Designing a minibinder for a STAS domain

A surface that mixes hydrocarbon with charge asks two things of a binder: cover the nonpolar side chains, and compensate the polar groups for any water they lose. The site on this STAS domain-containing protein from Trichlorobacter lovleyi posed that problem, with small and branched nonpolar residues lying among glutamines and charged groups, mostly on helices.

The target sequence: MTGQLELTGELTIGMAEELVTTLQKALQGNPQLHVDLTAVEQLDTAVAQILVATKLQAIQNATPLTFSCSPAVSQRLRTIGIQL

The starting binder, 94 residues long: SKEEVKKALNLMIEFFKNLLKGKMKGEPSEIEKNAYKLQIEALEKIIKEGLFDKAEKIIKEFREKEKNVKKDDPEEKRKFMLEVVDKVFDAVFN

Predicted structure:
């Protein structure tokens, strides 16, 4: 059973501590996790790095983690060289 | 100058190294450790690839705004540095 986490709006560095806490709890609480970013309109580079860090933690924990992204977020991630 | 920009980027790297050591806000979580390492790598990439022109604009703005940061407030200093680094990344990688 795949846990579901939906994030919305603009994700900025001002939310970084709350976002880390949310992602950490979701990873710990689910044997596999999907993070839905399709309703995220914008994210900054610091938030993108937190998402990569979360993927790295999931790999280390052997927890399957997938993301879905809006086209805008997908393009932003490609521009900064990040593949989730 | 390039030397001034490189010096500022190295200070940002040292800032993240101190965060990894737990010296500024205590022991980081595992996600935070991974994020700080990625941020160091990105700063090192800027230096290695000589991407100084875009970073210089942000660093000059940082010097002017630093005058308004409370010097005896470590939390304000940390938040200020995080914002500067984020703007440098956006300027260089976007």
């Amino acid at each position: 059973m795949t846990g579901q986490l939906e994030l919305t709006g603009e994700l900025t560095i001002g939310m970084a501590e709350e976002l880390v806490t949310t992602l950490q709890k979701a990873l710990q609480g689910n044997p596999q996790l999907h993070v839905d970013l399709t309703a995220v309109e914008q994210l900054d580079t610091a938030v993108a790095q937190i998402l990569v860090a979360t993927k790295l933690q999931a790999i280390q924990n052997a927890t399957p983690l997938t993301f879905s992204c809006s086209p805008a977020v997908s393009q932003r991630l490609r521009t900064i060289g990040i593949q989730l | 100058s390039k030397e001034e920009v490189k010096k500022a980027l190295n200070l940002m790297i040292e800032f993240f190294k101190n965060l990894l050591k737990g010296k500024m806000k205590g022991e980081p979580s595992e996600i935070e450790k991974n994020a700080y390492k990625l941020q160091i790598e990105a700063l090192e990439k800027i230096i290695k690839e000589g991407l100084f022109d875009k970073a210089e604009k942000i660093i000059k703005e940082f010097r002017e705004k630093e005058k308004n940061v409370k010097k005896d407030d470590p939390e304000e200093k940390r938040k200020f540095m995080l914002e500067v680094v984020d703007k440098v990344f956006d300027a260089v990688f976007n």

The binder met the target mainly through its second and fourth helices. Each step made several substitutions in the baseline, meaning the best design up to that point. All structures and binding effects described here were computed, not measured.

Binding was predicted to improve with E30D/N34K, both on the binder's second helix. Asn34 had rested on the target's Ala53 and Leu56, hydrogen bonding to the Ala53 backbone. Lysine kept the packing and traded that bond for bonds to the target's Gln57 and Gln60, while the shorter Asp30 only grazed Gln57. Lysine's long stem and polar tip plausibly suited this mixed patch, and the variant became the baseline.

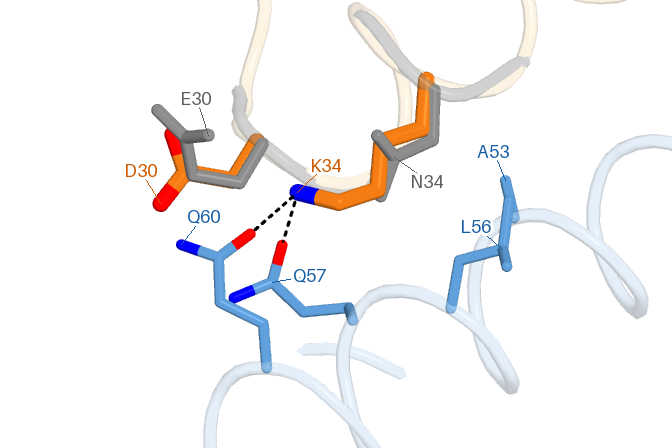
N34K and E30D by the target's Ala53, Leu56, Gln57 and Gln60, with old side chains gray, new ones orange and target residues blue. Throughout, dashed lines are the polar contacts of just the one model drawn; the text goes by what most predictions agree on, which may be fewer bonds.

As far as predicted binding went, K34G/A35H/L38N was severely detrimental. No reliable complex emerged, so the new contacts were unknown. The substitutions removed the binder's Lys34 side chain, put a ring where Ala35 had met the target's Ile50, and placed a polar amide where Leu38 had covered the target's Val52 and Ala53. Any of these could have hurt.

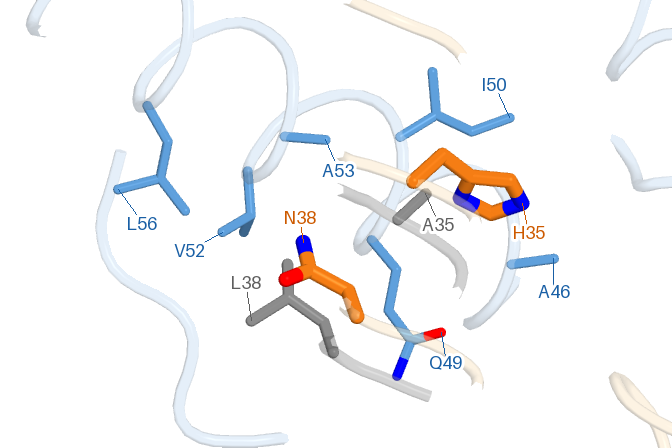
A35H and L38N with the target's Gln49, Ile50, Val52 and Ala53.

In simulations of the complex, the Q39R/F89L variant was predicted to bind more favorably than the baseline. The binder's Gln39 had leaned on the target's Gln49, whereas arginine reached the target's Ala46 and hydrogen bonded to its backbone. On the fourth helix, Leu89 kept phenylalanine's contact with the target's Thr45. The binder's Leu38 also gained a backbone hydrogen bond with Gln49. The new bonds may have outweighed losses elsewhere, and both substitutions were kept.

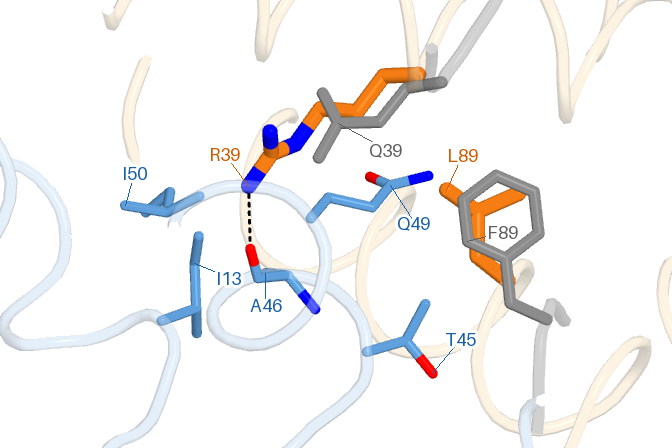
Q39R and F89L near the target's Thr45, Ala46 and Gln49.

The D30P/L38F variant's modelled affinity probably stayed level with the baseline. Pro30 still touched the target's Gln57, but the binder shifted, and Phe38 lay on the target's Thr45, Ala46 and Gln49, leaving Val52 and Ala53. The binder's Arg39 replaced Lys25 in a salt bridge with the target's Glu17. Gains and losses apparently cancelled, and the baseline was retained.

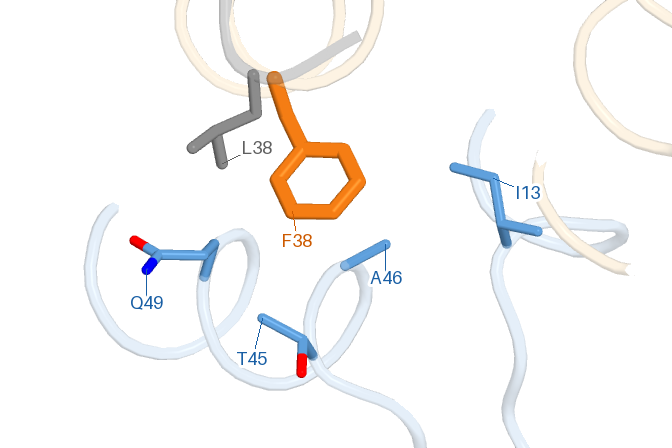
L38F by the target's Thr45, Ala46 and Gln49, with the old binder laid onto the new pose.

Predicted affinity for the A35E/F93K variant went down sharply. Glu35 still met the target's Ile50, presumably at the cost of pressing a charge against hydrocarbon. The binder's Phe93 had only brushed the target's Thr79 and Ile80, and lysine bonded to the Ile80 backbone. However, backbone hydrogen bonds involving the target's Gln49 and Thr45 disappeared.

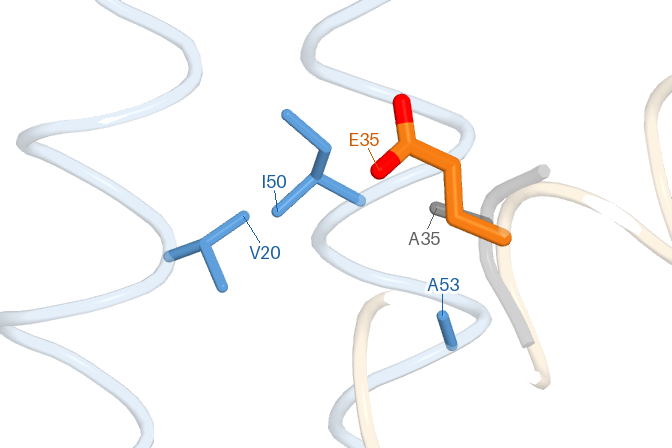
A35E among the target's Val20, Ile50 and Ala53.

Computed binding worsened greatly with S29E/R39Q/R78H. The binder's loop residue 29 stayed at the margin, but Gln39 lacked arginine's bond to the target's Ala46. His78 made no lasting contact, and the target's Glu17 lost its salt bridges with both Arg78 and Lys25 of the binder. Shorter, largely uncharged side chains seemed poor replacements for the arginines.

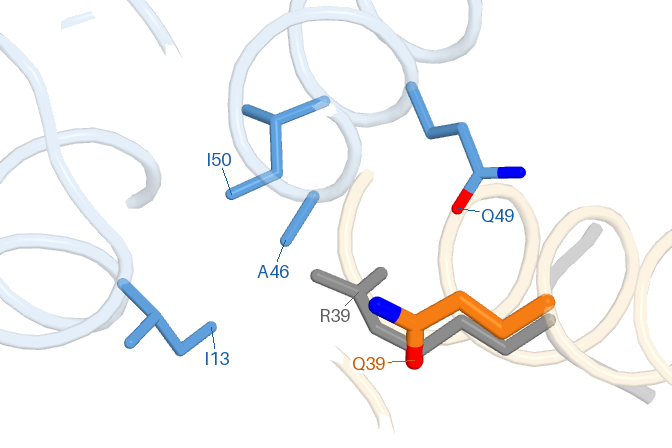
R39Q beside the target's Ala46, Gln49 and Ile50.

For binding the target, R39L/N94D was predicted to be detrimental. Leu39 packed against the target's Ala46 and Gln49, but its side chain could not donate arginine's hydrogen bond, and the binder's Leu38 lost its bond with Gln49. At the binder's tail, Asp94 turned a glancing contact into a salt bridge with the target's Arg76, apparently too little compensation.

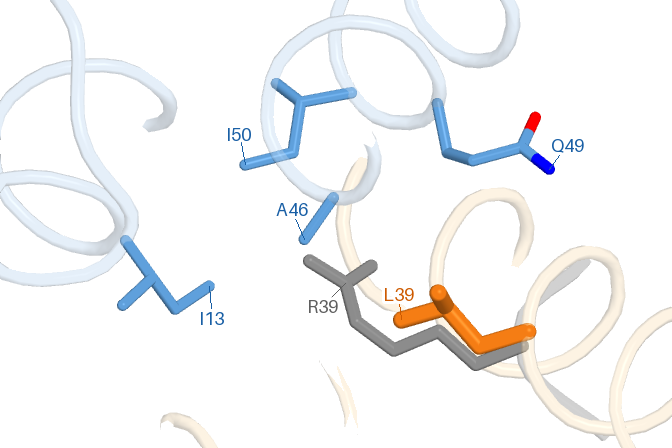
R39L with the target's Ala46, Gln49 and Ile50.

In simulations, the L38A/R78D variant was predicted to bind far less favorably than the baseline, and its position on the target was uncertain. Alanine removed most of the side chain that had covered the target's Val52 and Ala53, while aspartate put a negative charge where arginine had paired with the target's Glu17. Lost packing and repulsion were both plausible causes.

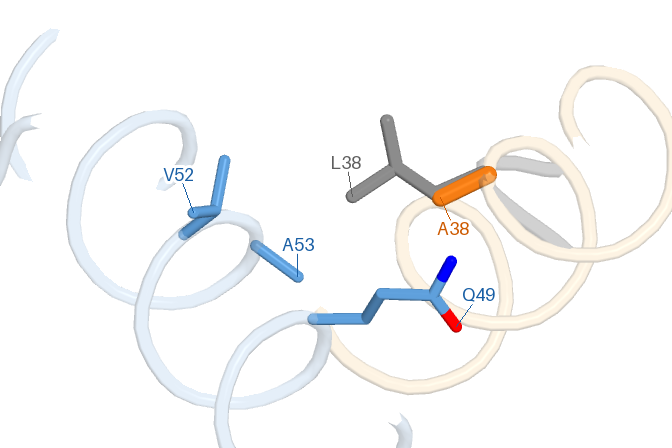
L38A against the target's Gln49, Val52 and Ala53.

The K34G/E41K variant's expected affinity sank far below the baseline. Gly34 barely reached the target's Ala53 and gave up lysine's contacts with Leu56, Gln57 and Gln60. Glycine also tends to destabilize helices. Binder position 41 had no stable target contact before or after, which made K34G the likelier cause.

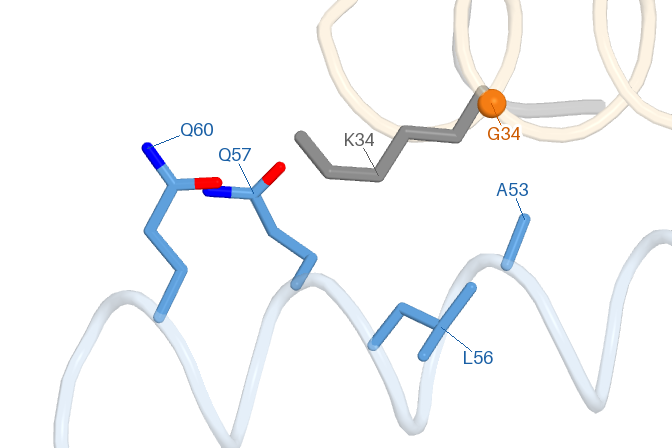
K34G facing the target's Ala53, Leu56, Gln57 and Gln60.

Predicted affinity for the E32L/R78L variant went down. Leu32 sat on the target's Val20 as glutamate had, so the greasier side chain found no new partner. Leu78 lost hold of the target, again suggesting that arginine's salt bridge with the target's Glu17 mattered.

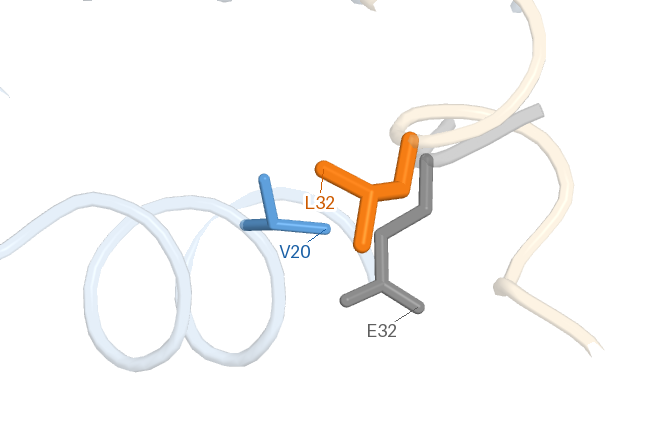
E32L next to the target's Val20.

Binding was predicted to worsen greatly with K25E/D90L, and the binder could not be placed with confidence. Its Lys25 had paired with the target's Glu17, which glutamate would tend to repel. Its Asp90 had hydrogen bonded to the side chain and backbone of the target's Thr45, a role that leucine's hydrocarbon could not fill.

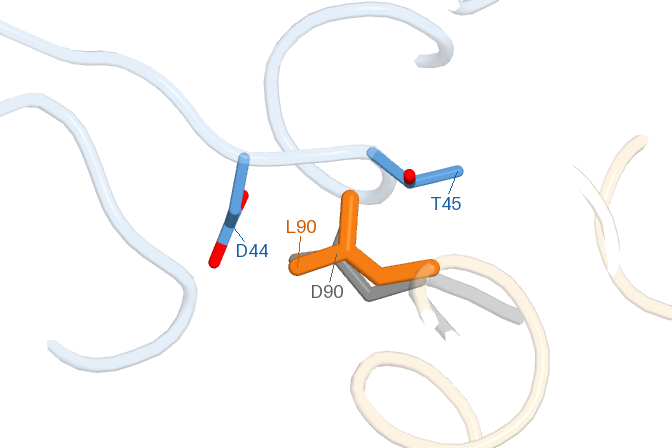
D90L by the target's Asp44 and Thr45, with the variant laid onto the earlier design's pose.

As far as computed binding went, E83Y/V84S/D86N on the fourth helix was beneficial. The binder's Asp86 had sat close to another negative charge, the target's Asp44. Neutral asparagine hydrogen bonded to it instead, while keeping contact with the target's Ile13 and the Ala46 backbone. The binder's Asn94 also gained a bond to the target's Arg76. Tyr83 only skimmed Ile13 and Ser84 stayed out of contact, so relief of repulsion seemed the best explanation, though it was not tested alone. All three substitutions entered the baseline.

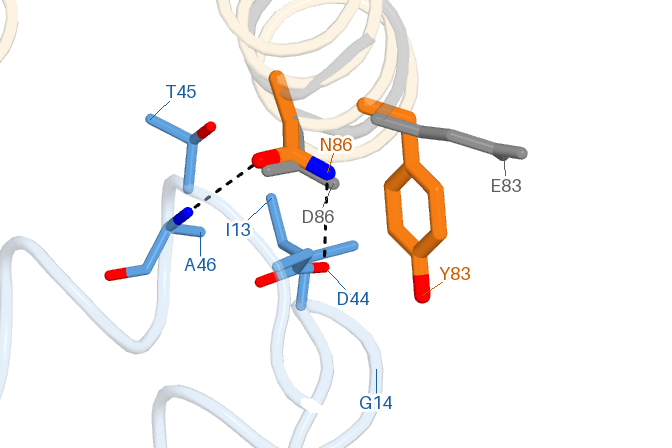
D86N and E83Y near the target's Ile13, Asp44 and Ala46.

In the modelled complex, the S29A/Y83L variant was expected to bind less favorably than the baseline. Ala29, like serine, hardly touched the target's Val20 and Gln24, while Leu83 settled onto the target's Ile13. Elsewhere some packing was gained, but the binder's Glu32 and Arg39 lost theirs. These mixed changes did not clearly explain the decline.

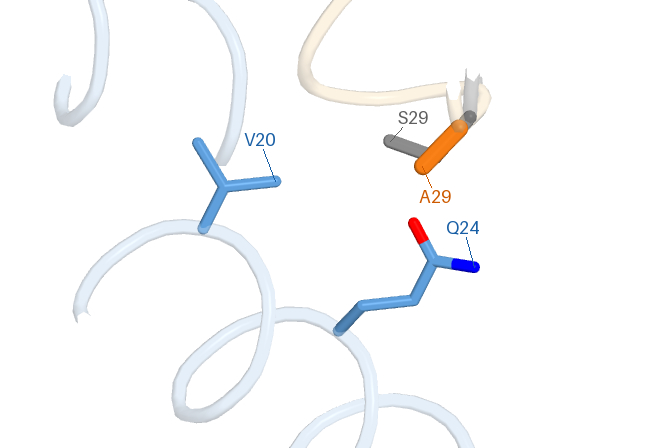
S29A with the target's Val20 and Gln24.

The L38D/N86Q variant's predicted affinity fell far below the baseline, with no dependable binding geometry. Aspartate brought a charge to the position that had covered the target's nonpolar Val52 and Ala53. Glutamine kept the amide at binder position 86, but its extra carbon may have spoiled the fit with the target's Asp44 and Ala46.

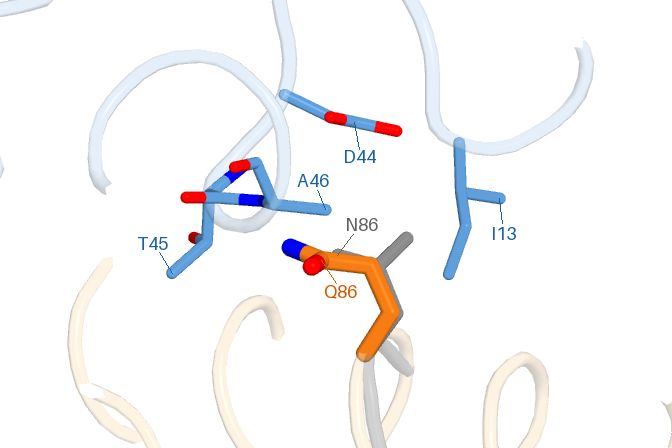
N86Q by the target's Ile13, Asp44 and Ala46, with the variant laid onto the earlier design's pose.

Predicted affinity for the I31A/L38M variant dropped steeply, again without a trustworthy complex. The binder's Ile31 had nestled among the target's Val20, Leu23, Gln24, Thr54 and Gln57, a space that alanine was probably too small to fill. Methionine kept position 38 nonpolar, although its different shape could also have contributed.

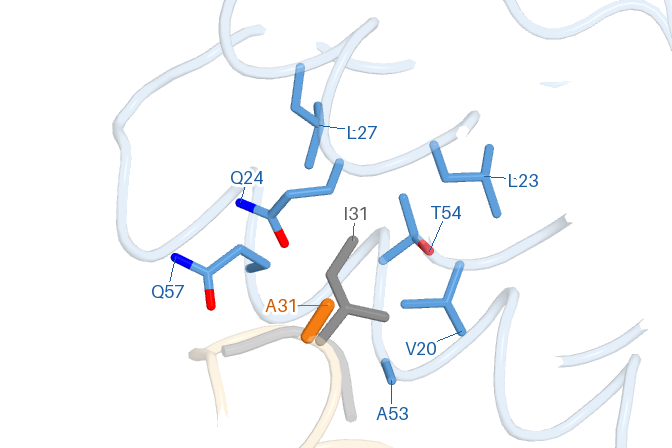
I31A among the target's Val20, Leu23, Gln24, Thr54 and Gln57, with the variant laid onto the earlier design's pose.

Modelled binding became far worse with L38K/R39Q. Lys38 kept contact with the target's Gln49 but lost leucine's packing on Val52 and Ala53. Gln39 hydrogen bonded to Gln49 in place of arginine's contact with the target's Ala46. That bond apparently could not repay the lost nonpolar cover.

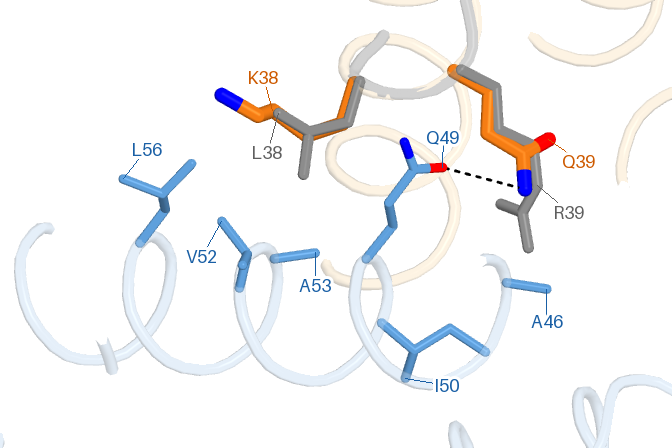
L38K and R39Q with the target's Ala46, Gln49, Val52 and Ala53.

The best design overall carried E30D/N34K/Q39R/E83Y/V84S/D86N/F89L. It was predicted to bind far better than the starting binder, with a confidently modelled interface.

Its sequence: SKEEVKKALNLMIEFFKNLLKGKMKGEPSDIEKKAYKLRIEALEKIIKEGLFDKAEKIIKEFREKEKNVKKDDPEEKRKFMLYSVNKVLDAVFN

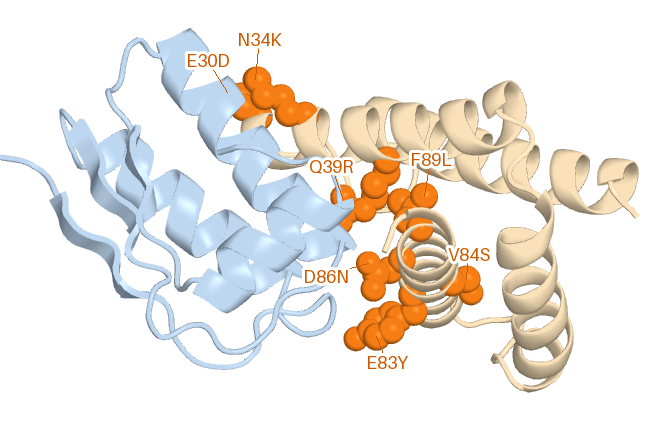
The whole final complex, with the target pale blue, the binder pale orange and side chains that differ from the start as orange spheres.

Because substitutions always came in groups, the lessons for individual positions remained inferences. On the binder's second helix, the predictions favored a nonpolar core: branched Ile31 against the target's Val20 and Leu23, small Ala35 against Ile50, and Leu38 over Val52 and Ala53, with phenylalanine tolerated there in a shifted pose. Beside that core they favored long, basic side chains, with Lys34 reaching the target's Gln57 and Gln60 and Arg39 lying on its Ala46.

Around the target's acids, the predictions favored the binder's Lys25 and Arg78 as partners for Glu17, and the neutral amide of Asn86 as a partner for Asp44. The binder's Leu89 and Asp90 supplied packing and hydrogen bonds to the target's Thr45. The predictions went against variants that shrank binder positions 31, 34 or 38, put charged or polar groups at 35 or 38, or took away the positive charges facing the target's Glu17.